The target is a DUF7225 domain-containing protein from Eubacteriales, possibly a single domain of it.

Target sequence: MLRKTILEQVEETFADCKIGTLLSRREIIEAVHLRHNTNRSSIIPSGYCYNITNQGKQQSQGMDQFYIFEYISRNTYKYLGKHFPYSGAVYHKPKGSQNEYLVGFWKNGVFEPKSE

Starting antibody Fv, with heavy (HC) and light (LC) chains each numbered sequentially: VH: QVQLVQSGAEVKKPGASVKVSCKASGYTDGDRYASWVRQAPGQGIEWMGWIMTIYGFTNYAQKVQGRVTMTTDRSTSTAYMDLRSLRSDDTAVYYCAREYKVKDKKTGDYYYMQVWGQGTTVTVSS VL: DVVMTQSPLSLPVTLGQPASISCRSSQSLLDSDGNNRLNWFQQRPGQSPRRLIYKASNRDSGVPDRFSGSGSGTDFTLKISRVEAEDVGFYYCMQDYIAPDTFGGGTKVEIK

Structure prediction before any mutation:
Amino acid sequence: MLRKTILEQVEETFADCKIGTLLSRREIIEAVHLRHNTNRSSIIPSGYCYNITNQGKQQSQGMDQFYIFEYISRNTYKYLGKHFPYSGAVYHKPKGSQNEYLVGFWKNGVFEPKSE
Amino acid sequence: QVQLVQSGAEVKKPGASVKVSCKASGYTDGDRYASWVRQAPGQGIEWMGWIMTIYGFTNYAQKVQGRVTMTTDRSTSTAYMDLRSLRSDDTAVYYCAREYKVKDKKTGDYYYMQVWGQGTTVTVSS
Amino acid sequence: DVVMTQSPLSLPVTLGQPASISCRSSQSLLDSDGNNRLNWFQQRPGQSPRRLIYKASNRDSGVPDRFSGSGSGTDFTLKISRVEAEDVGFYYCMQDYIAPDTFGGGTKVEIK
Repeated sequence: MLRKTILEQVEETFADCKIGTLLSRREIIEAVHLRHNTNRSSIIPSGYCYNITNQGKQQSQGMDQFYIFEYISRNTYKYLGKHFPYSGAVYHKPKGSQNEYLVGFWKNGVFEPKSE
Repeated sequence: QVQLVQSGAEVKKPGASVKVSCKASGYTDGDRYASWVRQAPGQGIEWMGWIMTIYGFTNYAQKVQGRVTMTTDRSTSTAYMDLRSLRSDDTAVYYCAREYKVKDKKTGDYYYMQVWGQGTTVTVSS
Repeated sequence: DVVMTQSPLSLPVTLGQPASISCRSSQSLLDSDGNNRLNWFQQRPGQSPRRLIYKASNRDSGVPDRFSGSGSGTDFTLKISRVEAEDVGFYYCMQDYIAPDTFGGGTKVEIK
């Protein structure tokens, strides 16, 4: 039996959470750790957000790649669950940078990258 | 099978606090949420907030944000709602409702069971 | 917040006659699993609320089959096929799709 990915662990941890719930970064990490005993440093909530990316890549959604949260502000995430019909801008924040760069938009659950 | 008993009626002065308890008895596995609503005399039901029992996540109605704290004590199966800085318009019957995720032994399917407490009258008079 | 609008506010009925209560939400309650996250509650005089219907059309345990729910998306209906004396009281719709949970304003059912 294959070990669950951290994304799958996050999904399972919040499966019963109500959509729209506001959570801190620490609350997310502690809940996943409590449920799955995963190393806290391996749990990176911004990596599971519809509207921000750590890697500068386009957002996409499928069976093995999906998102769970909306980034709201410093230390505040909103639970949306996978396959939510999200609409909004998506930003890339390079590691160690103070700047954010627009990468595209969700339109009712369909991602439209910004033209290069 | 699950029964909820709330703490007794309270009479308070403006500016005081009240803490209402909601104790579950019977089989309590699958405890998901404790929700609190209130009903002023002659009025409809107003949602106050909920707490997700296993993780302690809360969500409060904007009208009471900053004045309310919801907690649980799993060792006693009791949920609490603490409302501070009371005003006369906080006079109401306060209800707890709790939801349990229950597995049907015959089918193996899950269903959600909802149980309500009897209500707690809180009167705030000056 | 999702706004829930009920009508009518007051519903005088004759015993044995049908009754129908309407509920409209400010946005769709259809989740990604295909469930409409709409509930109906009854509150008899002097009693706690009781859930009658969950997921728009499913009767809760112990609820008589004269109660039925229907609708999808933003428009929902609770029907009582033959009103009985014990059906007097208030009825509320409530959504639990997107936090915070929100209730309709209520409908008073009373005997003419």

All structures and effects described here are predictions from a structural model, plausible but not verified by experiment.

## Mutant 1

HC Tyr112Trp, in CDR-H3, leaves predicted affinity essentially unchanged. Both rings only graze target Asp16, so the larger one appears to find nothing more to grip. Tyr is retained.

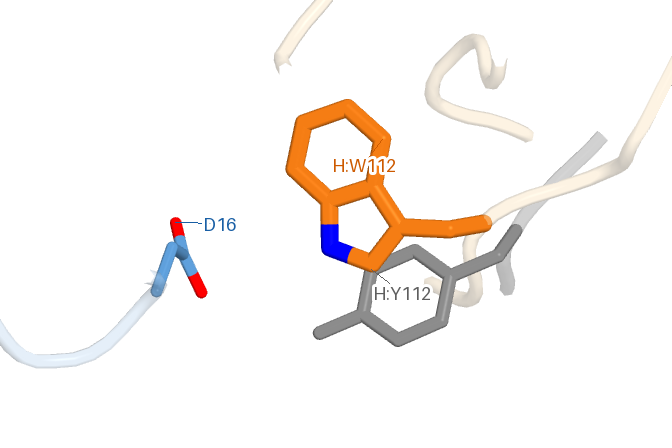
HC Tyr112Trp near target Asp16, with the old side chain in gray, the new one in orange and the target in blue. Each close-up shows one of several predicted models, with close polar atoms joined by dashes; only those that persist from model to model count as bonds in the text.

## Mutant 2

Together, HC Tyr55Glu, LC Tyr97Ile and LC Ile98His rank worse than the starting design and are dropped. In CDR-H2, HC Tyr55 lies against the target's helical residues Thr13, Ala31 and Leu34; Glu keeps only Ala31 and adds a salt bridge to target Arg35. In CDR-L3, LC Ile97 still contacts target Ile19, adding a backbone hydrogen bond, while LC His98 makes only glancing contact. The binder shifts, gaining contacts at target Lys82 and loosening around Asp16 and Lys18. The new salt bridges may not repay the lost packing, but no single substitution can be blamed.

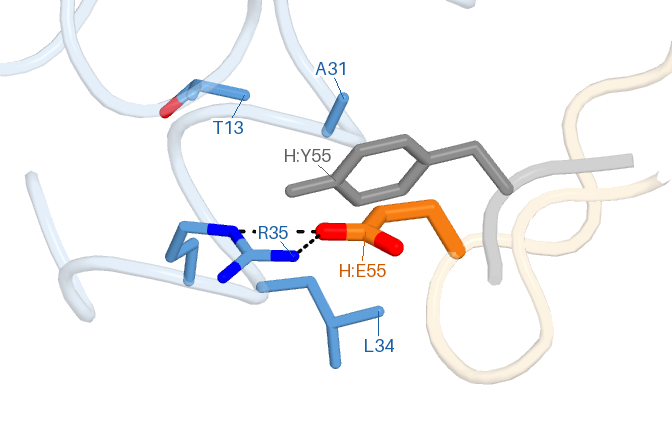
HC Tyr55Glu with target Thr13, Ala31, Leu34 and Arg35.

## Mutant 3

LC Tyr97Asn is predicted to destabilize the complex severely, and the model no longer places the binder reliably. Tyr rests against Ile19 on a target strand, a nonpolar side chain that a small, polar amide probably cannot cover. Tyr stays.

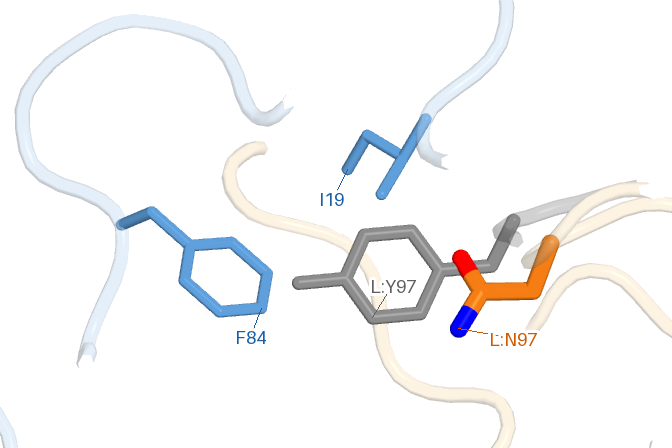
LC Tyr97Asn with target Ile19 and Phe84.

## Mutant 4

HC Asp29Ser, in CDR-H1, is expected neither to help nor to hurt. Neither residue makes lasting contact with the target, which likely explains why removing the charge matters so little. The starting design stands.

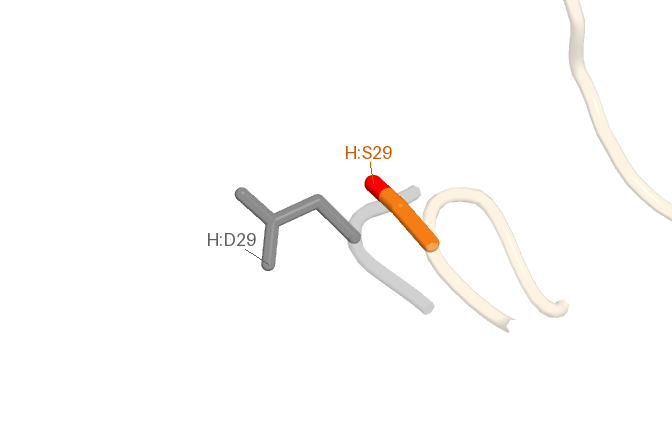
HC Asp29Ser, with no target residue close enough to be drawn.

## Mutant 5

Predicted affinity increases with HC Tyr33His, in CDR-H1, making this the best design so far. Tyr packs against target Lys18 and hydrogen-bonds to its backbone, whereas His has no persistent contact. Elsewhere, HC Asn59 gains a hydrogen bond to target Thr21, HC Phe57 reaches target Ala31, and HC Trp50 trades target Thr21 for Cys17, while some other packing is lost. The smaller ring may let its neighbors settle, but the contacts do not clearly explain the gain.

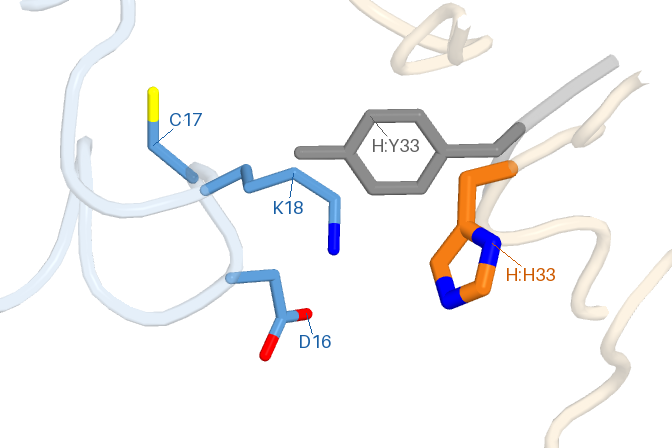
HC Tyr33His with target Asp16, Cys17 and Lys18.

## Mutant 6

LC Ser32Leu, in CDR-L1, is predicted to impair binding and is not kept. Ser hydrogen-bonds to the backbone of target Lys82 and touches His83. Leu spreads over His83, Phe84 and Pro85 of the same target loop but loses the hydrogen bond. A purely nonpolar side chain may suit this loop edge poorly, despite its wider contact.

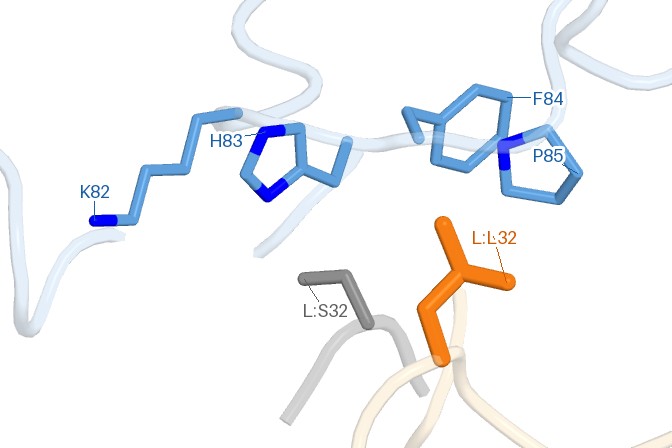
LC Ser32Leu with target Lys82, His83, Phe84 and Pro85.

## Mutant 7

The combination of HC Arg32His, HC Tyr55Phe and LC Asp101Gln ranks far worse than the best design so far and is discarded. No dependable binding mode emerges. The substitutions remove two salt bridges, from HC Arg32 to target Asp16 and from LC Asp101 to target Lys18, along with the hydroxyl of HC Tyr55. Losing both charge pairs is a plausible cause, though the three effects cannot be separated.

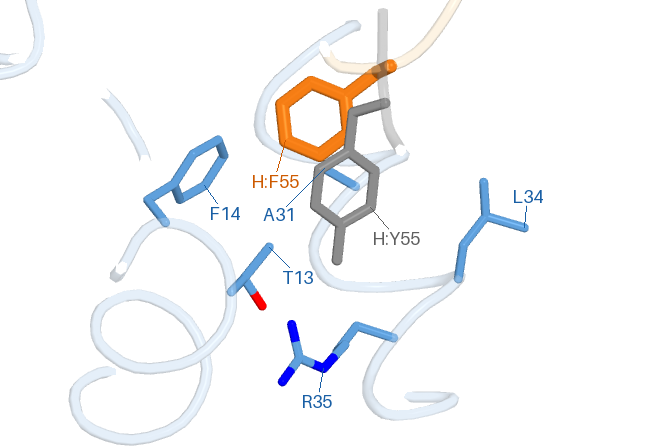
HC Tyr55Phe with target Thr13, Phe14, Ala31, Leu34 and Arg35.

## Mutant 8

HC Asp29Ser, HC Trp50Asp and LC Ser32His are jointly predicted to stabilize the complex, and all three enter the best design so far. In CDR-H2, HC Trp50 packs against target Cys17 and Lys18; Asp keeps the Lys18 contact and adds a salt bridge, placing a second carboxylate by this lysine alongside LC Asp101. LC His32 still touches target His83 but lacks the hydrogen bond to Lys82, and HC Ser29 stays clear of the target. HC His33 now hydrogen-bonds to the backbone of target Asp16. The new charge pair is an attractive explanation, but it is not tested alone.

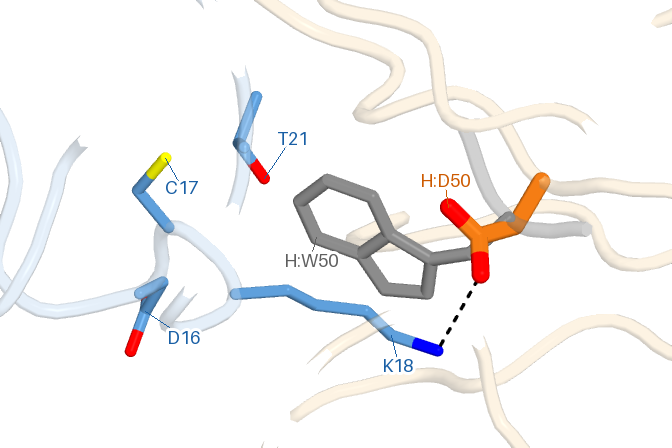
HC Trp50Asp with target Asp16, Cys17, Lys18 and Thr21.

## Mutant 9

With HC Asp50Leu, predicted affinity decreases, so Asp is kept. Leu is similar in shape but uncharged: it forms no salt bridge and only brushes target Lys18. HC Met52 and HC Asn59 also lose packing on target Asp16 and Thr21, respectively. The comparison suggests that the carboxylate matters here.

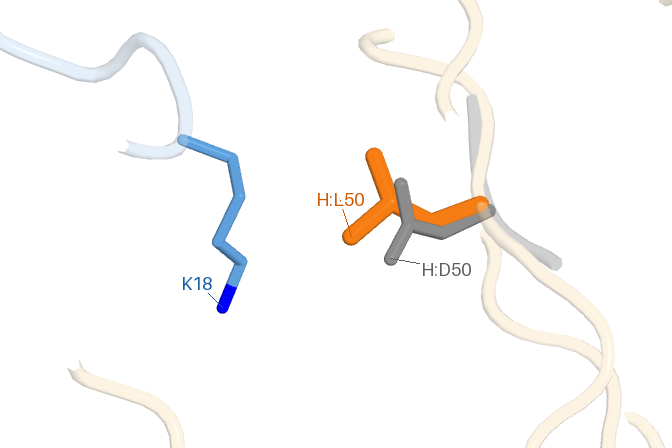
HC Asp50Leu with target Lys18.

## Mutant 10

HC Arg32Phe, HC Tyr55Trp and HC Phe57Leu together are expected to hurt greatly and are rejected. The model finds no convincing arrangement of the complex. HC Arg32 can no longer pair with target Asp16, a bulkier ring faces the target helices at HC 55, and HC 57 loses the ring that lies against target Phe14, Leu23 and Glu27. Any of these could contribute.

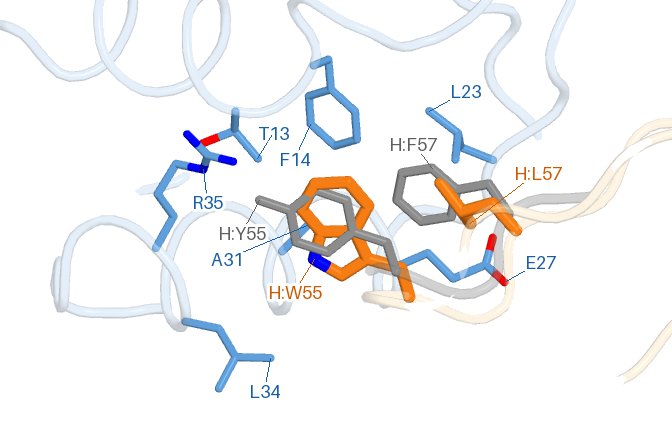
HC Phe57Leu and HC Tyr55Trp with target Thr13, Phe14, Leu23, Glu27, Ala31 and Leu34.

## Mutant 11

HC Asp50Glu ranks worse, and Asp again stays. Glu preserves the salt bridge to target Lys18 but not the packing against it, and HC His33 and HC Met52 lose their contacts with target Asp16. Charge alone seems insufficient; the extra methylene may hold this target loop less closely.

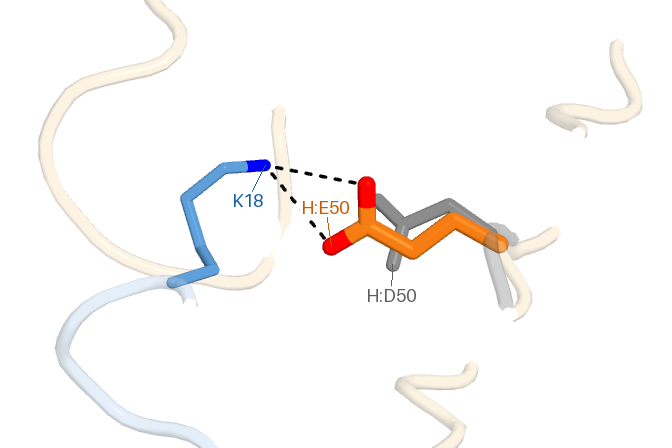
HC Asp50Glu with target Lys18.

## Mutant 12

HC Asn59Tyr, in CDR-H2, is predicted to impair binding sharply and is set aside. Asn packs against and hydrogen-bonds to Thr21 on a target strand. Tyr touches more of the target, at Lys18, Gly20 and Thr21, but gives up that bond. A compact polar residue probably fits this spot better than a large ring.

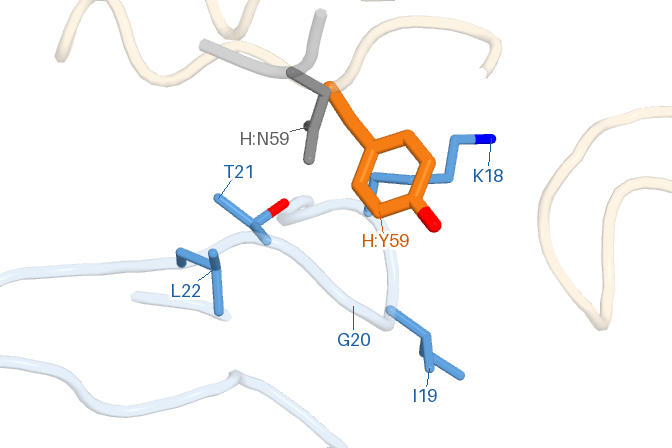
HC Asn59Tyr with target Lys18, Gly20 and Thr21 and their neighbors.

## Mutant 13

HC His33Tyr, which restores the starting residue, is predicted to improve binding and yields the best design so far. Both residues pack against target Lys18, but Tyr hydrogen-bonds to the Lys18 backbone where His bonds to that of Asp16. HC Phe57 adds contacts with target Cys17 and Ala31, and HC Arg32 exchanges its salt bridge to target Asp16 for a hydrogen bond to the backbone. Since His is preferred in mutant 5, the choice evidently depends on context. Replacing bulky HC Trp50 with Asp may have made room for Tyr.

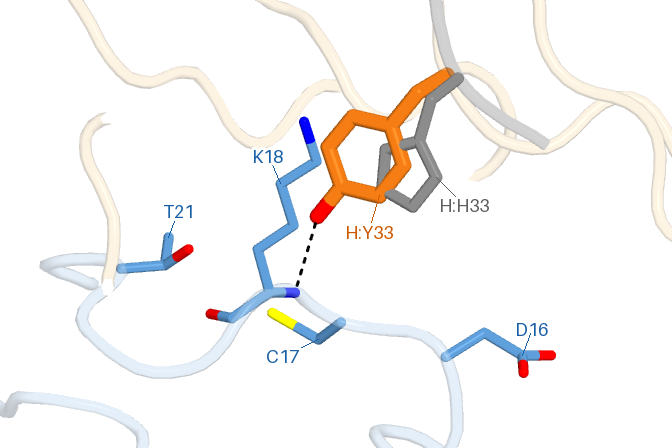
HC His33Tyr with target Asp16, Cys17, Lys18 and Thr21.

## Mutant 14

Predicted affinity decreases steeply when HC Ser35Met, HC Phe57Tyr and LC Ile98Trp are combined, and none is kept. HC Met35 loses the faint contact of Ser with target Lys18. HC Tyr57 gains target Thr21 but leaves Glu27 and Ala31, while LC Trp98 touches target Ile19 and Phe84 just as Ile does. HC Tyr33 also loses its hold on target Lys18. All three side chains are larger, so crowding is possible, but the responsible one is unknown.

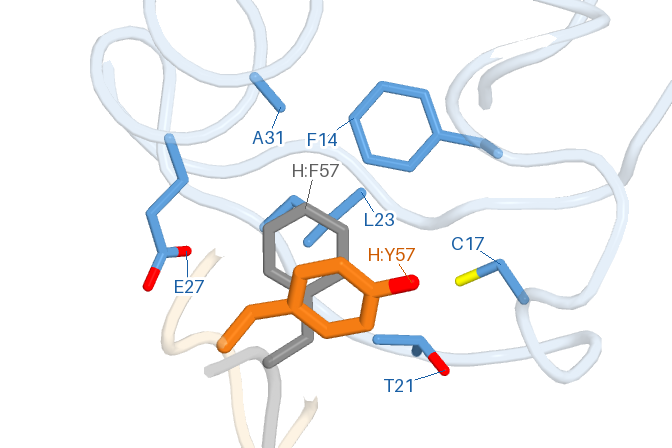
HC Phe57Tyr with target Phe14, Cys17, Thr21, Leu23, Glu27 and Ala31.

## Mutant 15

The set of HC Tyr33Trp, HC Tyr55Pro and HC Asn59Thr is predicted to destabilize the complex substantially and is not adopted. HC Trp33 touches target Cys17 instead of Lys18, losing the hydrogen bond. HC Pro55 contacts target Glu27 and Ala31 but not Thr13 or Leu34, and HC Thr59 scarcely reaches target Thr21. The binder shifts, and HC Arg32 leaves target Asp16. Weakening several anchors at once probably accounts for the result.

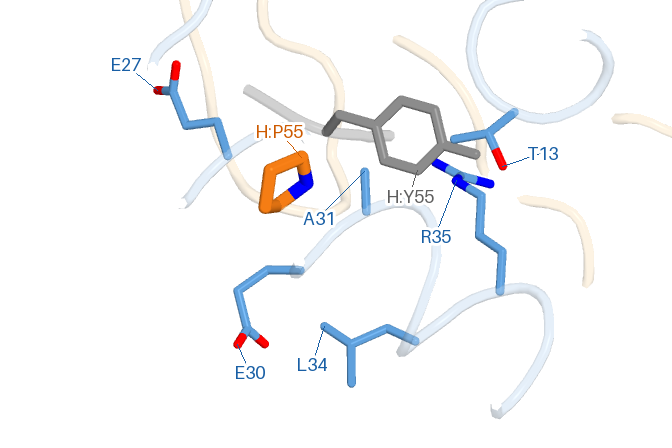
HC Tyr55Pro with target Thr13, Glu27, Ala31 and Leu34 and their neighbors.

## Final design and target preferences

The best design overall is mutant 13, which differs from the start by HC Asp29Ser, HC Trp50Asp and LC Ser32His. It ranks far better than the start, and its interface is modelled with confidence.

Final sequence: VH: QVQLVQSGAEVKKPGASVKVSCKASGYTSGDRYASWVRQAPGQGIEWMGDIMTIYGFTNYAQKVQGRVTMTTDRSTSTAYMDLRSLRSDDTAVYYCAREYKVKDKKTGDYYYMQVWGQGTTVTVSS VL: DVVMTQSPLSLPVTLGQPASISCRSSQSLLDHDGNNRLNWFQQRPGQSPRRLIYKASNRDSGVPDRFSGSGSGTDFTLKISRVEAEDVGFYYCMQDYIAPDTFGGGTKVEIK

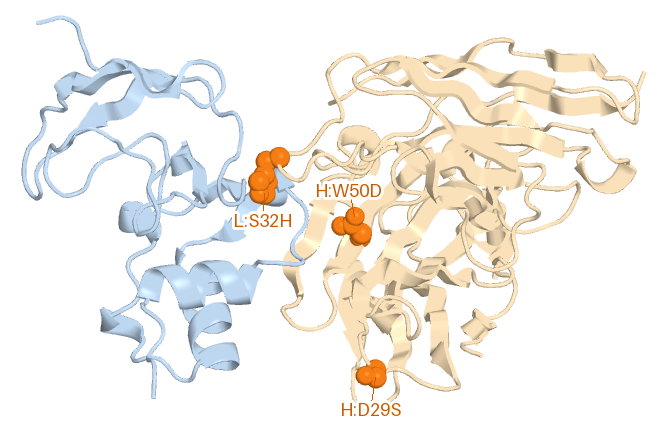
The whole final complex, with the target in pale blue, the binder in pale orange and side chains that differ from the start as orange spheres.

The predictions favor a binder that surrounds the target's Asp16 to Lys18 loop with complementary charges and hydrogen bonds. Target Lys18 pairs with HC Asp50 and LC Asp101, and the short Asp at HC 50 is preferred to both Glu and Leu. With Asp there, Tyr outranks His at HC 33. Target Asp16 is held by HC Arg32, Lys101 and Tyr112, with HC Met52 packed alongside.

Around this center, the predictions favor a compact hydrogen-bonding Asn at HC 59 for target Thr21 and a large hydrophobic side chain, here LC Tyr97, against target Ile19. HC Tyr55 and Phe57 cover the target's helical face and are worth retaining, although they are only varied in combination. HC 29 tolerates Asp or Ser, and HC 112 tolerates Tyr or Trp.

Changes to avoid, on these predictions, include a small polar residue at LC 97, removing the charged partners of target Asp16 and Lys18 together, and trading a hydrogen bond for bulk, as with Tyr at HC 59 or Leu at LC 32.